Scientist: The target is a bacterial alpha/beta fold hydrolase, or possibly one domain of it. What is its site like?

Colleague: Mostly helical, with adjoining loops and nonpolar patches among arginines. Every structure and outcome we discuss is computed, not measured.

Scientist: The target sequence is MLARCGRAPLFKAAIARCFHTPRRADVDFLVDYDYAERTCPEARAAWLATARHIRADFVEHRSDYRRAIATLDLPVLVVHGRQDPAALPAHATEVAAGFPRAGLRWVDACGHFPHLEHARVVNAWLAEFLIGRPAPR

The starting 83-residue minibinder is MTLEEMAKEAAKYGFSFIPENSDGRVALIGEPAYPGAKPIVVRLSAEQVKEYLEDKEAEEEHLEDAAGYVIIMYMFQYNKRLQ

Modelled complex:
């Protein structure tokens, strides 16, 4: 049994706030997926580490991450929701500019999970990016 | 298990475990996103504390729920710092 009642009411409420237009199926999927990942000891350890060290990851190591991506000479596609409350749109612009070769695609009426909230458009862009040409900006 | 053992378990998830007065309630306090931000707090009722003293699995499930909540609230709070 992954969870006593298959519930995480605090986490579920917070996840719903990450969407522009939350749908029960999408929210339930993310909550259930997160619980399933925690049956793996390595994934559970990573979850605990994240909970303990979130400030260091956001603040103290940011420069190191920026330097690392600046040397990555691979095509990159950044897909970001314009209404994302968990990562500001300006952050997506900064991240895309930090890669040598990145495209940036915006999703209107979309929060933190464009691949769920607007799956058809995002999947079409991913298919173009992976199979054909890099997605247009 | 004891309250001290509950506090050690909470610390694994990044929480400070603060008993609130003598009525059996507890505040779990997560790290704020920046100096001066309000602490991110999840409160345990006295009934929850009593339940978790006798059921470690229930405590662990609640701590995991609360940790996920705090991570998301931290991100929301962090973004407001720059506005």
């Amino acid at each position: 049994m992954l969870a006593r009642c298959g519930r995480a009411p605090l986490f579920k409420a917070a996840i719903a706030r990450c969407f522009h237009t939350p749908r029960r199926a999408d929210v339930d999927f993310l909550v259930d997926y997160d619980y399933a990942e925690r049956t793996c000891p390595e994934a559970r350890a990573a979850w605990l580490a994240t909970a303990r060290h979130i400030r260091a990851d956001f603040v103290e190591h940011r420069s190191d991450y920026r330097r690392a991506i600046a040397t990555l000479d691979l095509p990159v596609l950044v897909v970001h929701g314009r209404q994302d409350p968990a990562a500001l749109p300006a952050h997506a612009t900064e991240v895309a500019a930090g890669f040598p070769r990145a495209g940036l695609r915006w999703v209107d009426a979309c929060g933190h999970f464009p691949h769920l909230e607007h799956a058809r458009v995002v999947n079409a862009w991913l298919a173009e990016f992976l199979i054909g040409r890099p997605a247009p900006r | 298990m004891t309250l001290e053992e509950m506090a050690k378990e909470a610390a694994k998830y990044g929480f400070s475990f603060i008993p609130e007065n003598s009525d059996g309630r507890v505040a779990l306090i997560g790290e704020p996103a920046y100096p001066g931000a309000k602490p991110i707090v999840v409160r345990l009722s006295a009934e929850q504390v009593k339940e978790y003293l006798e059921d470690k699995e229930a405590e662990e499930e609640h701590l995991e729920d609360a940790a996920g909540y705090v991570i998301i609230m931290y991100m929301f709070q962090y973004n407001k710092r720059l506005q």

How do they meet?

Colleague: Mainly through the binder's third helix. Its I72 rests on target F11, A14, I15 and C18, while its D65 hydrogen-bonds to the backbone of target L10 and F11. This design is our first incumbent, the best so far, on which each candidate is built.

Scientist: Take A66->L and G68->I. Binder A66 grazes target L10, and G68 grazes target F11 and W47. Is the complex more or less stable?

Colleague: Far less stable, as predicted, with no reliable pose. Bulky side chains may crowd a helix face lying close to the target.

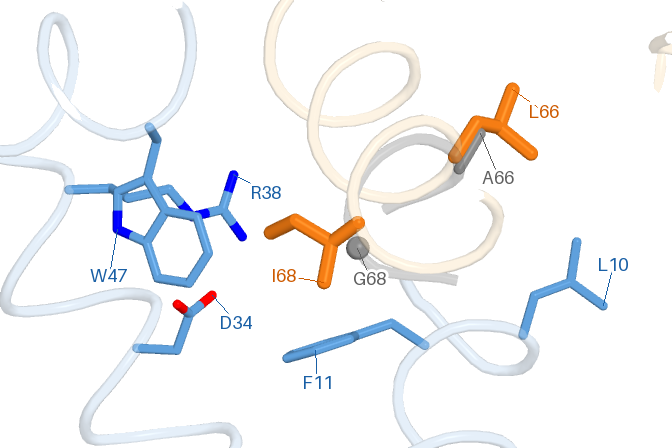
G68->I and A66->L near target L10, F11 and W47, with old side chains gray, new ones orange and target residues blue. These views use one predicted model apiece and draw its polar contacts as dashes; only those that persist from model to model count as bonds in the text.

Scientist: Do E31->L and I72->A strengthen the grip? Binder E31 forms a salt bridge with target R55, and I72 fills that nonpolar patch around F11.

Colleague: No, the modelled grip weakens greatly, and no convincing pose emerges. Alanine probably leaves a hollow, though the lost charge could contribute.

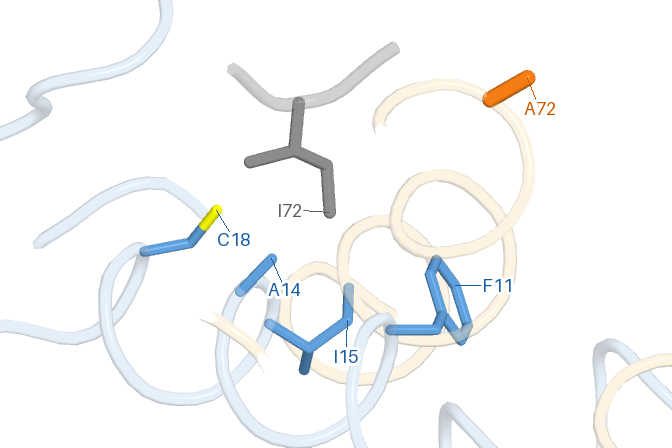
I72->A with target F11, A14, I15 and C18.

Scientist: Binder E61 lies against target R4, and Q83 brushes target L88. What is the effect of E61->I with Q83->W?

Colleague: Negative, computationally. I61 touches target R4 and R7, and W83 reaches target R66 and H91, but the binder shifts, losing its contacts from Y13 to target L48 and E31 to target R55. The gains apparently don't compensate.

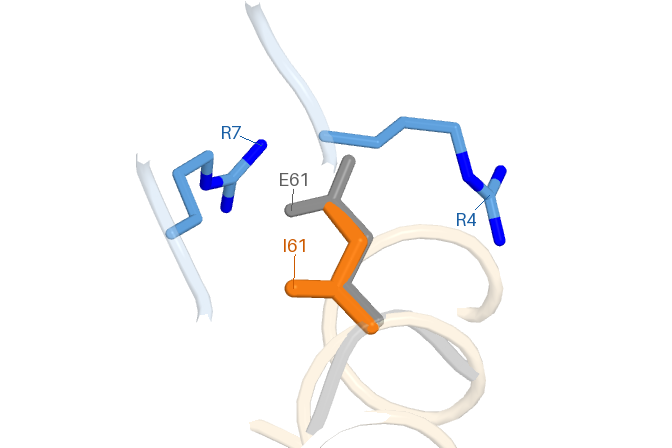
E61->I with target R4 and R7.

Scientist: Do D65->Y and Y74->V gain affinity? Binder D65 makes those backbone bonds, and Y74 leans on target I54, R55 and F58.

Colleague: No, predicted affinity falls sharply, leaving no dependable pose. Tyrosine probably cannot mimic a small carboxylate accepting backbone hydrogen bonds, and valine has less reach than a ring.

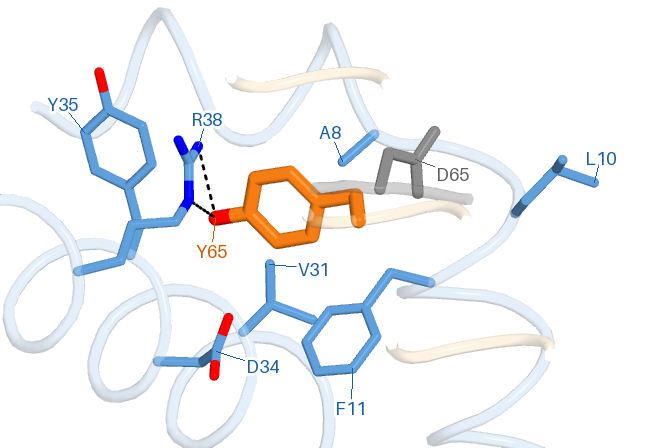
D65->Y with target A8, L10 and F11.

Scientist: Would you keep F76->I with Q77->E? Binder F76 covers target R17, C18, P85 and A86, while Q77 has no lasting contact.

Colleague: Drop it; predicted binding suffers. I76 retains only target P85, and E77 stays unengaged. The broad ring seems better at spanning the target's helix and loop.

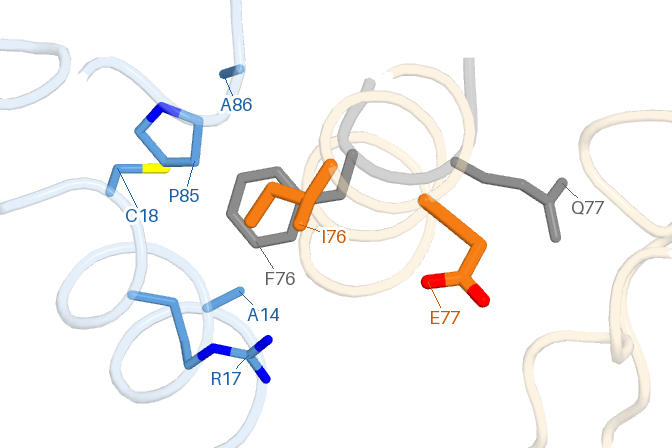
F76->I and Q77->E with target R17, C18, P85 and A86.

Scientist: Up, down or flat after K12->R and D55->E? Binder K12 has a backbone hydrogen bond with target R52, and D55 has no steady partner.

Colleague: Far down in the prediction, with no trustworthy pose. Both edits preserve charge, and the contacts don't explain it.

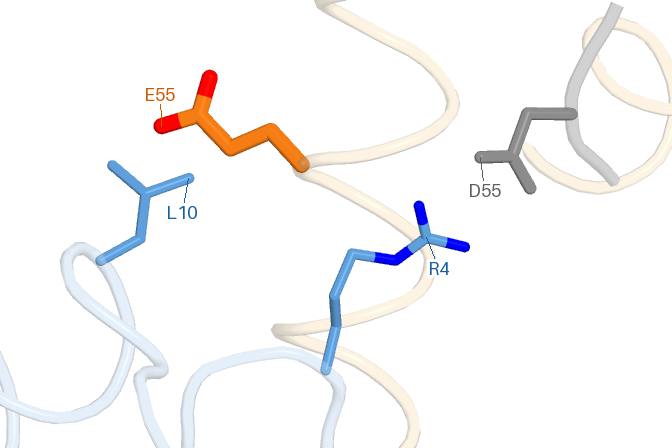
D55->E with target R4 and L10.

Scientist: What do E31->Q and A58->D do to stability? Binder E31 pairs with target R55, and A58 touches nothing consistently.

Colleague: The modelled complex is about equally stable, so the incumbent stays. Q31 loses its contact, while D58 forms a salt bridge with target R7. One charge pair may offset the other.

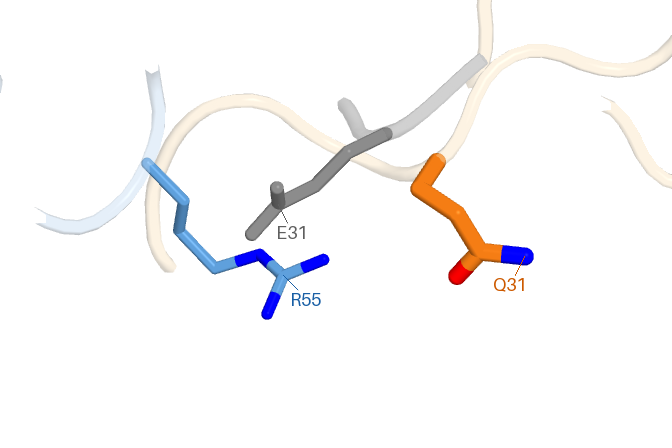
E31->Q with target R55.

Scientist: Do E57->L and Y74->F tighten the grip? Binder E57 pairs with target R4, and Y74 lies on target I54, R55 and F58.

Colleague: No, the predicted grip is much weaker, without a credible pose. A charge and a hydroxyl disappear together, and either could matter.

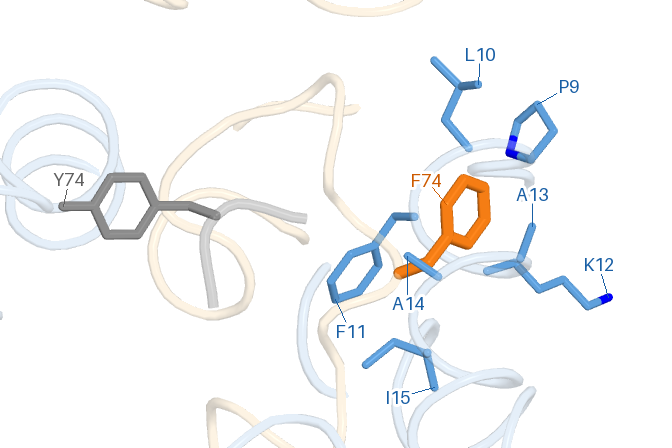
Y74->F with target residues P9 through I15.

Scientist: And the effect of D65->A with Y78->T? Binder D65 bonds to the backbone of target L10 and F11, and Y78 touches target F58.

Colleague: Strongly negative in the model, with placement uncertain. Alanine's side chain cannot accept hydrogen bonds, a plausible cause, although an aromatic contact goes too.

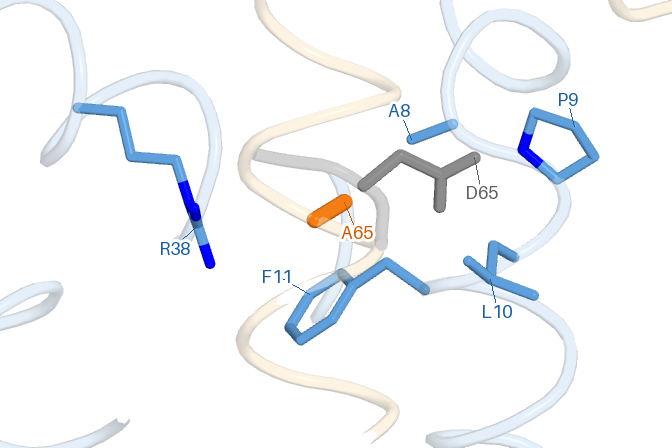
D65->A with target A8, L10 and F11.

Scientist: Does K12->R with Y74->E gain affinity? Binder K12 still has its backbone bond with target R52, and Y74 its contacts with target I54, R55 and F58.

Colleague: Yes, predicted affinity improves, making this the incumbent. The binder repositions: R12 just grazes target P41, while E74 forms a salt bridge with target R44 and hydrogen-bonds to target W47. Glutamate seems to suit those two donors, though neither edit is isolated.

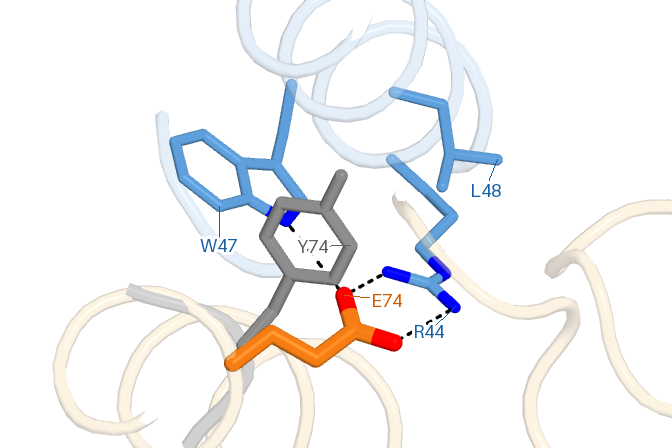
Y74->E with target R44, W47 and L48.

Scientist: Keep or drop E74->F with M75->K? Binder E74 holds target R44 and W47, and M75 now rests on that tryptophan too.

Colleague: Drop it; predicted binding suffers badly, and no pose is convincing. Phenylalanine cannot form the salt bridge, and lysine may be unwelcome near the target's arginines.

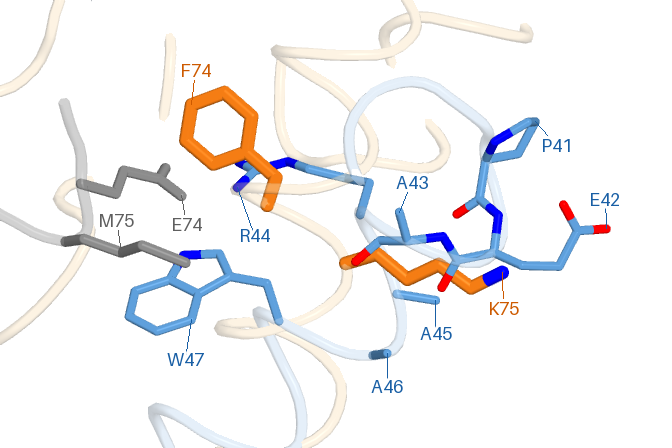
E74->F and M75->K with target R44 and W47.

Scientist: Which way does binding go after E31->G and A33->G? Binder E31 now contacts target R44 and L48 and pairs with target R52, with which A33 makes a backbone hydrogen bond.

Colleague: Down, by prediction. Neither glycine keeps a steady contact, and the pose moves. Added flexibility may loosen this binder loop.

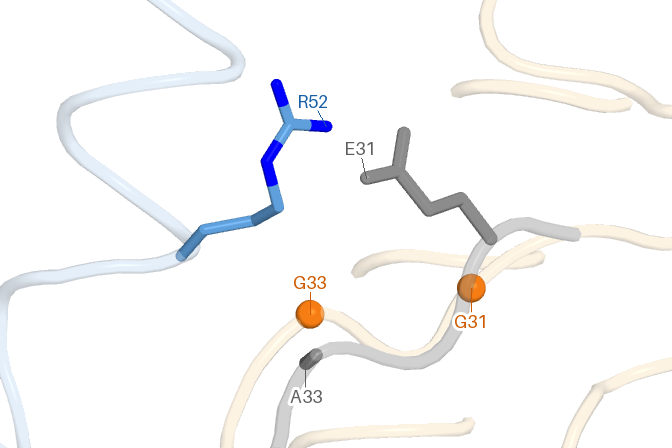
E31->G and A33->G with target R52.

Scientist: Is the complex more or less stable with Y69->F and I71->N? Binder Y69 covers target L10 and A14, and I71 sits against target A43, R44 and W47.

Colleague: Much less stable in the model, which finds no reliable arrangement. Burying polar asparagine is probably costly, though the missing hydroxyl may count too.

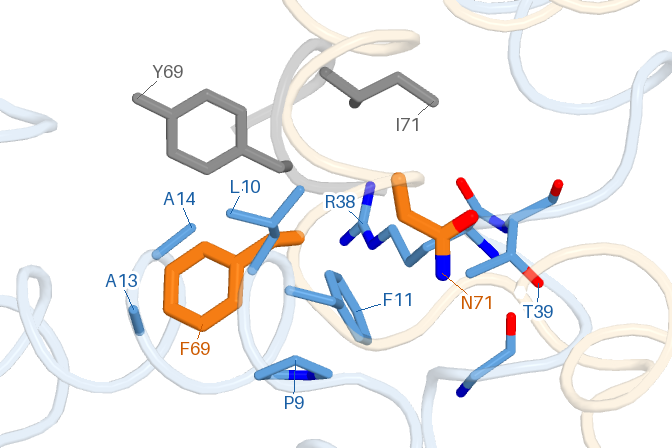
Y69->F and I71->N with target L10, A14 and neighboring residues.

Scientist: Would G30->I and N79->M strengthen the hold? Binder G30 skims target R44, and N79 hydrogen-bonds to the backbone of target A86.

Colleague: No, the predicted hold weakens drastically, with no dependable pose. Methionine cannot replace the amide's bonding, and isoleucine may not fit where glycine does.

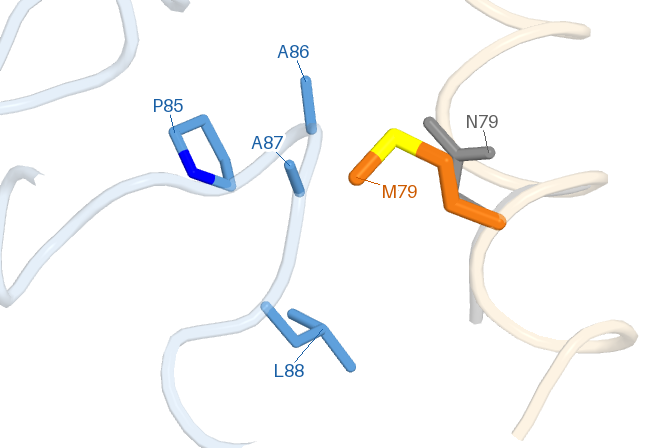
N79->M with target P85, A86, A87 and L88.

Scientist: A66->L with E74->Q? Binder A66 is just within reach of target L10, and E74 engages target R44 and W47.

Colleague: Negative, as computed. L66 settles against target L10, but Q74 has no steady partner and the binder shifts. Losing the charge may explain it, although leucine also appears in an earlier unfavorable pair.

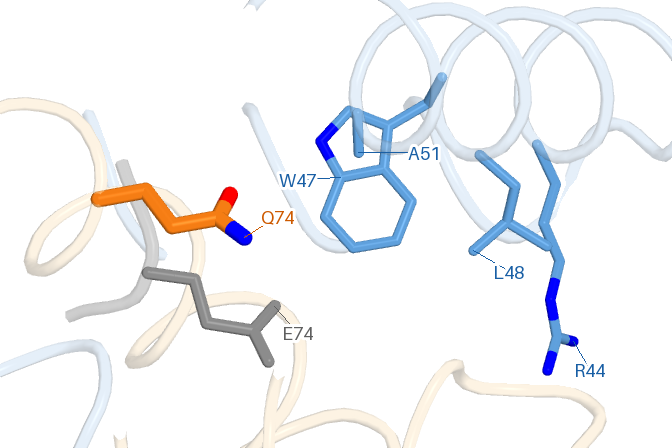
E74->Q with target R44, W47, L48 and A51.

Scientist: Do E74->D and F76->N raise affinity? Binder E74 reaches target R44 and W47, and F76 spans target R17, C18, P85 and A86.

Colleague: No, modelled affinity drops steeply, and no pose is credible. Aspartate keeps the charge but may be too short, while asparagine gives up the ring's broad packing.

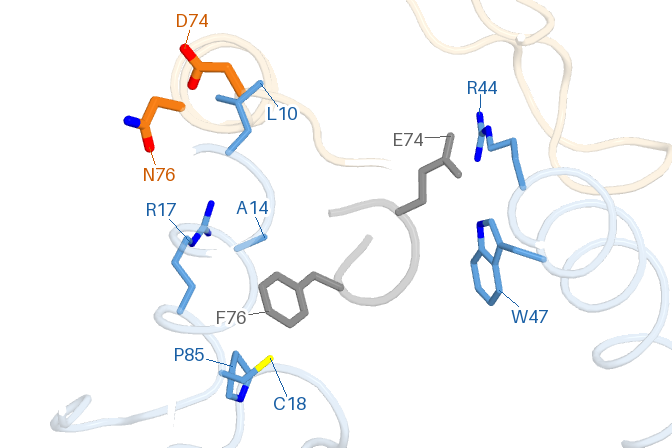
F76->N and E74->D with target R17, C18, R44, W47 and P85.

Scientist: Would you keep V42->T with Y78->W? Binder V42 brushes target L10. Y78 lies on target W47, A51 and I54, hydrogen-bonding to the backbone of target A51 and R55.

Colleague: Drop it; predicted binding is far poorer, with the pose unresolved. Tryptophan is larger and lacks the hydroxyl, while threonine could disturb the binder's own strand.

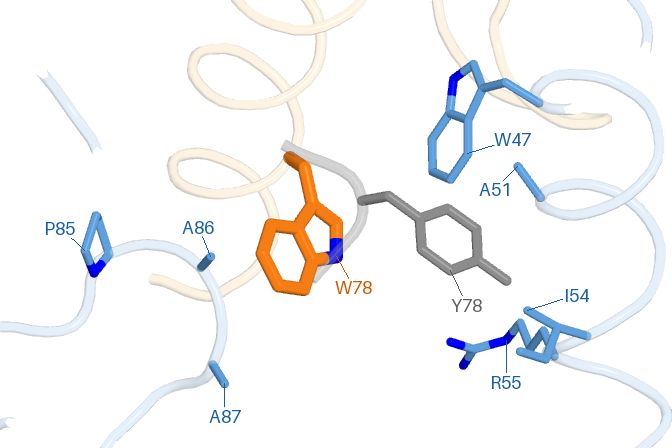
Y78->W with target W47, A51, I54 and R55.

Scientist: Up, down or flat for Y69->W and L82->D? Binder Y69 rests on target L10 and A14, and L82 scarcely meets target R55.

Colleague: Sharply down in the prediction, without a trustworthy pose. Tryptophan may fit poorly, or aspartate may unsettle the end of the binder's helix.

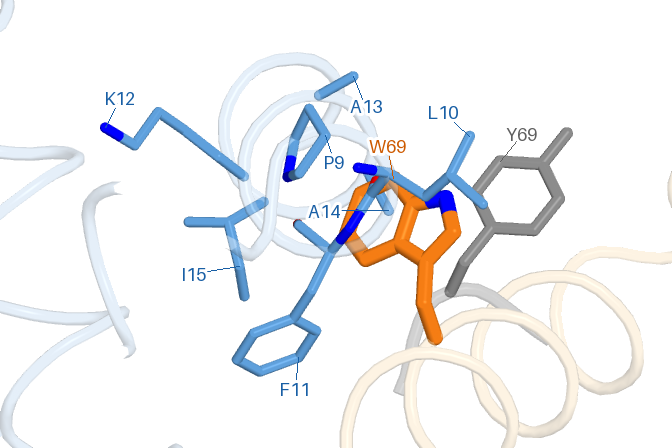
Y69->W with target L10, A14 and neighboring residues.

Scientist: How stable is the complex with H62->Y and Q77->E? Binder H62 grazes target L10, and Q77 has no regular contact.

Colleague: More stable, the model predicts, so this becomes the incumbent. Y62 packs against target L10, while E77 has no steady partner. The pose shifts, pairing binder E64 with target R44 and bringing binder A67 onto target L48. The larger ring plausibly covers leucine better, but E77 could help indirectly.

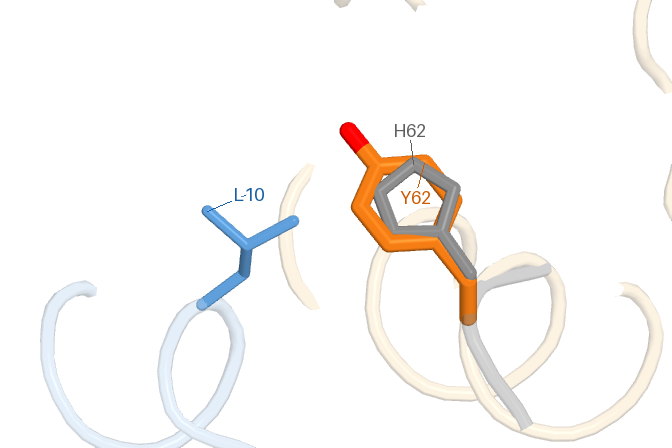
H62->Y with target L10.

Scientist: Which design is best overall?

Colleague: That one, carrying K12->R, H62->Y, Y74->E and Q77->E. It has a confidently modelled interface and is predicted to bind far better than the start.

Its sequence is MTLEEMAKEAARYGFSFIPENSDGRVALIGEPAYPGAKPIVVRLSAEQVKEYLEDKEAEEEYLEDAAGYVIIMEMFEYNKRLQ

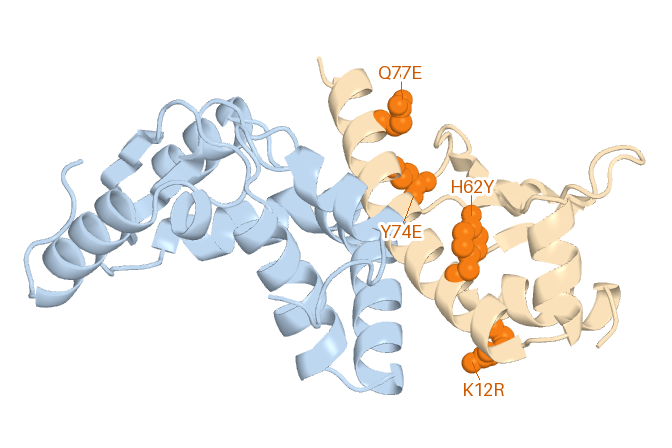
The final complex, with the target pale blue, the binder pale orange and side chains that differ from the start as orange spheres.

Scientist: So what does this target want from a binder?

Colleague: The predictions favor one helix carrying the interface. On the binder, that means aromatic Y62 and Y69 around target L10, nonpolar I71 against target L48 and A51, I72 on the F11 patch, and F76 spanning target R17, C18 and P85. Binder Y78 rests on target R55, while short, polar D65 and N79 bond to target backbone.

They also favor an acid near target R44. Binder E74 provides it in one pose, but in the final one E64 does, and E74 is no longer among the main contacts.

With edits always paired, individual blame is uncertain, but the predictions argue against shrinking the nonpolar anchors or making them polar, removing the backbone-binding side chains, adding bulk at binder G68, or putting tryptophan at binder Y69 or Y78.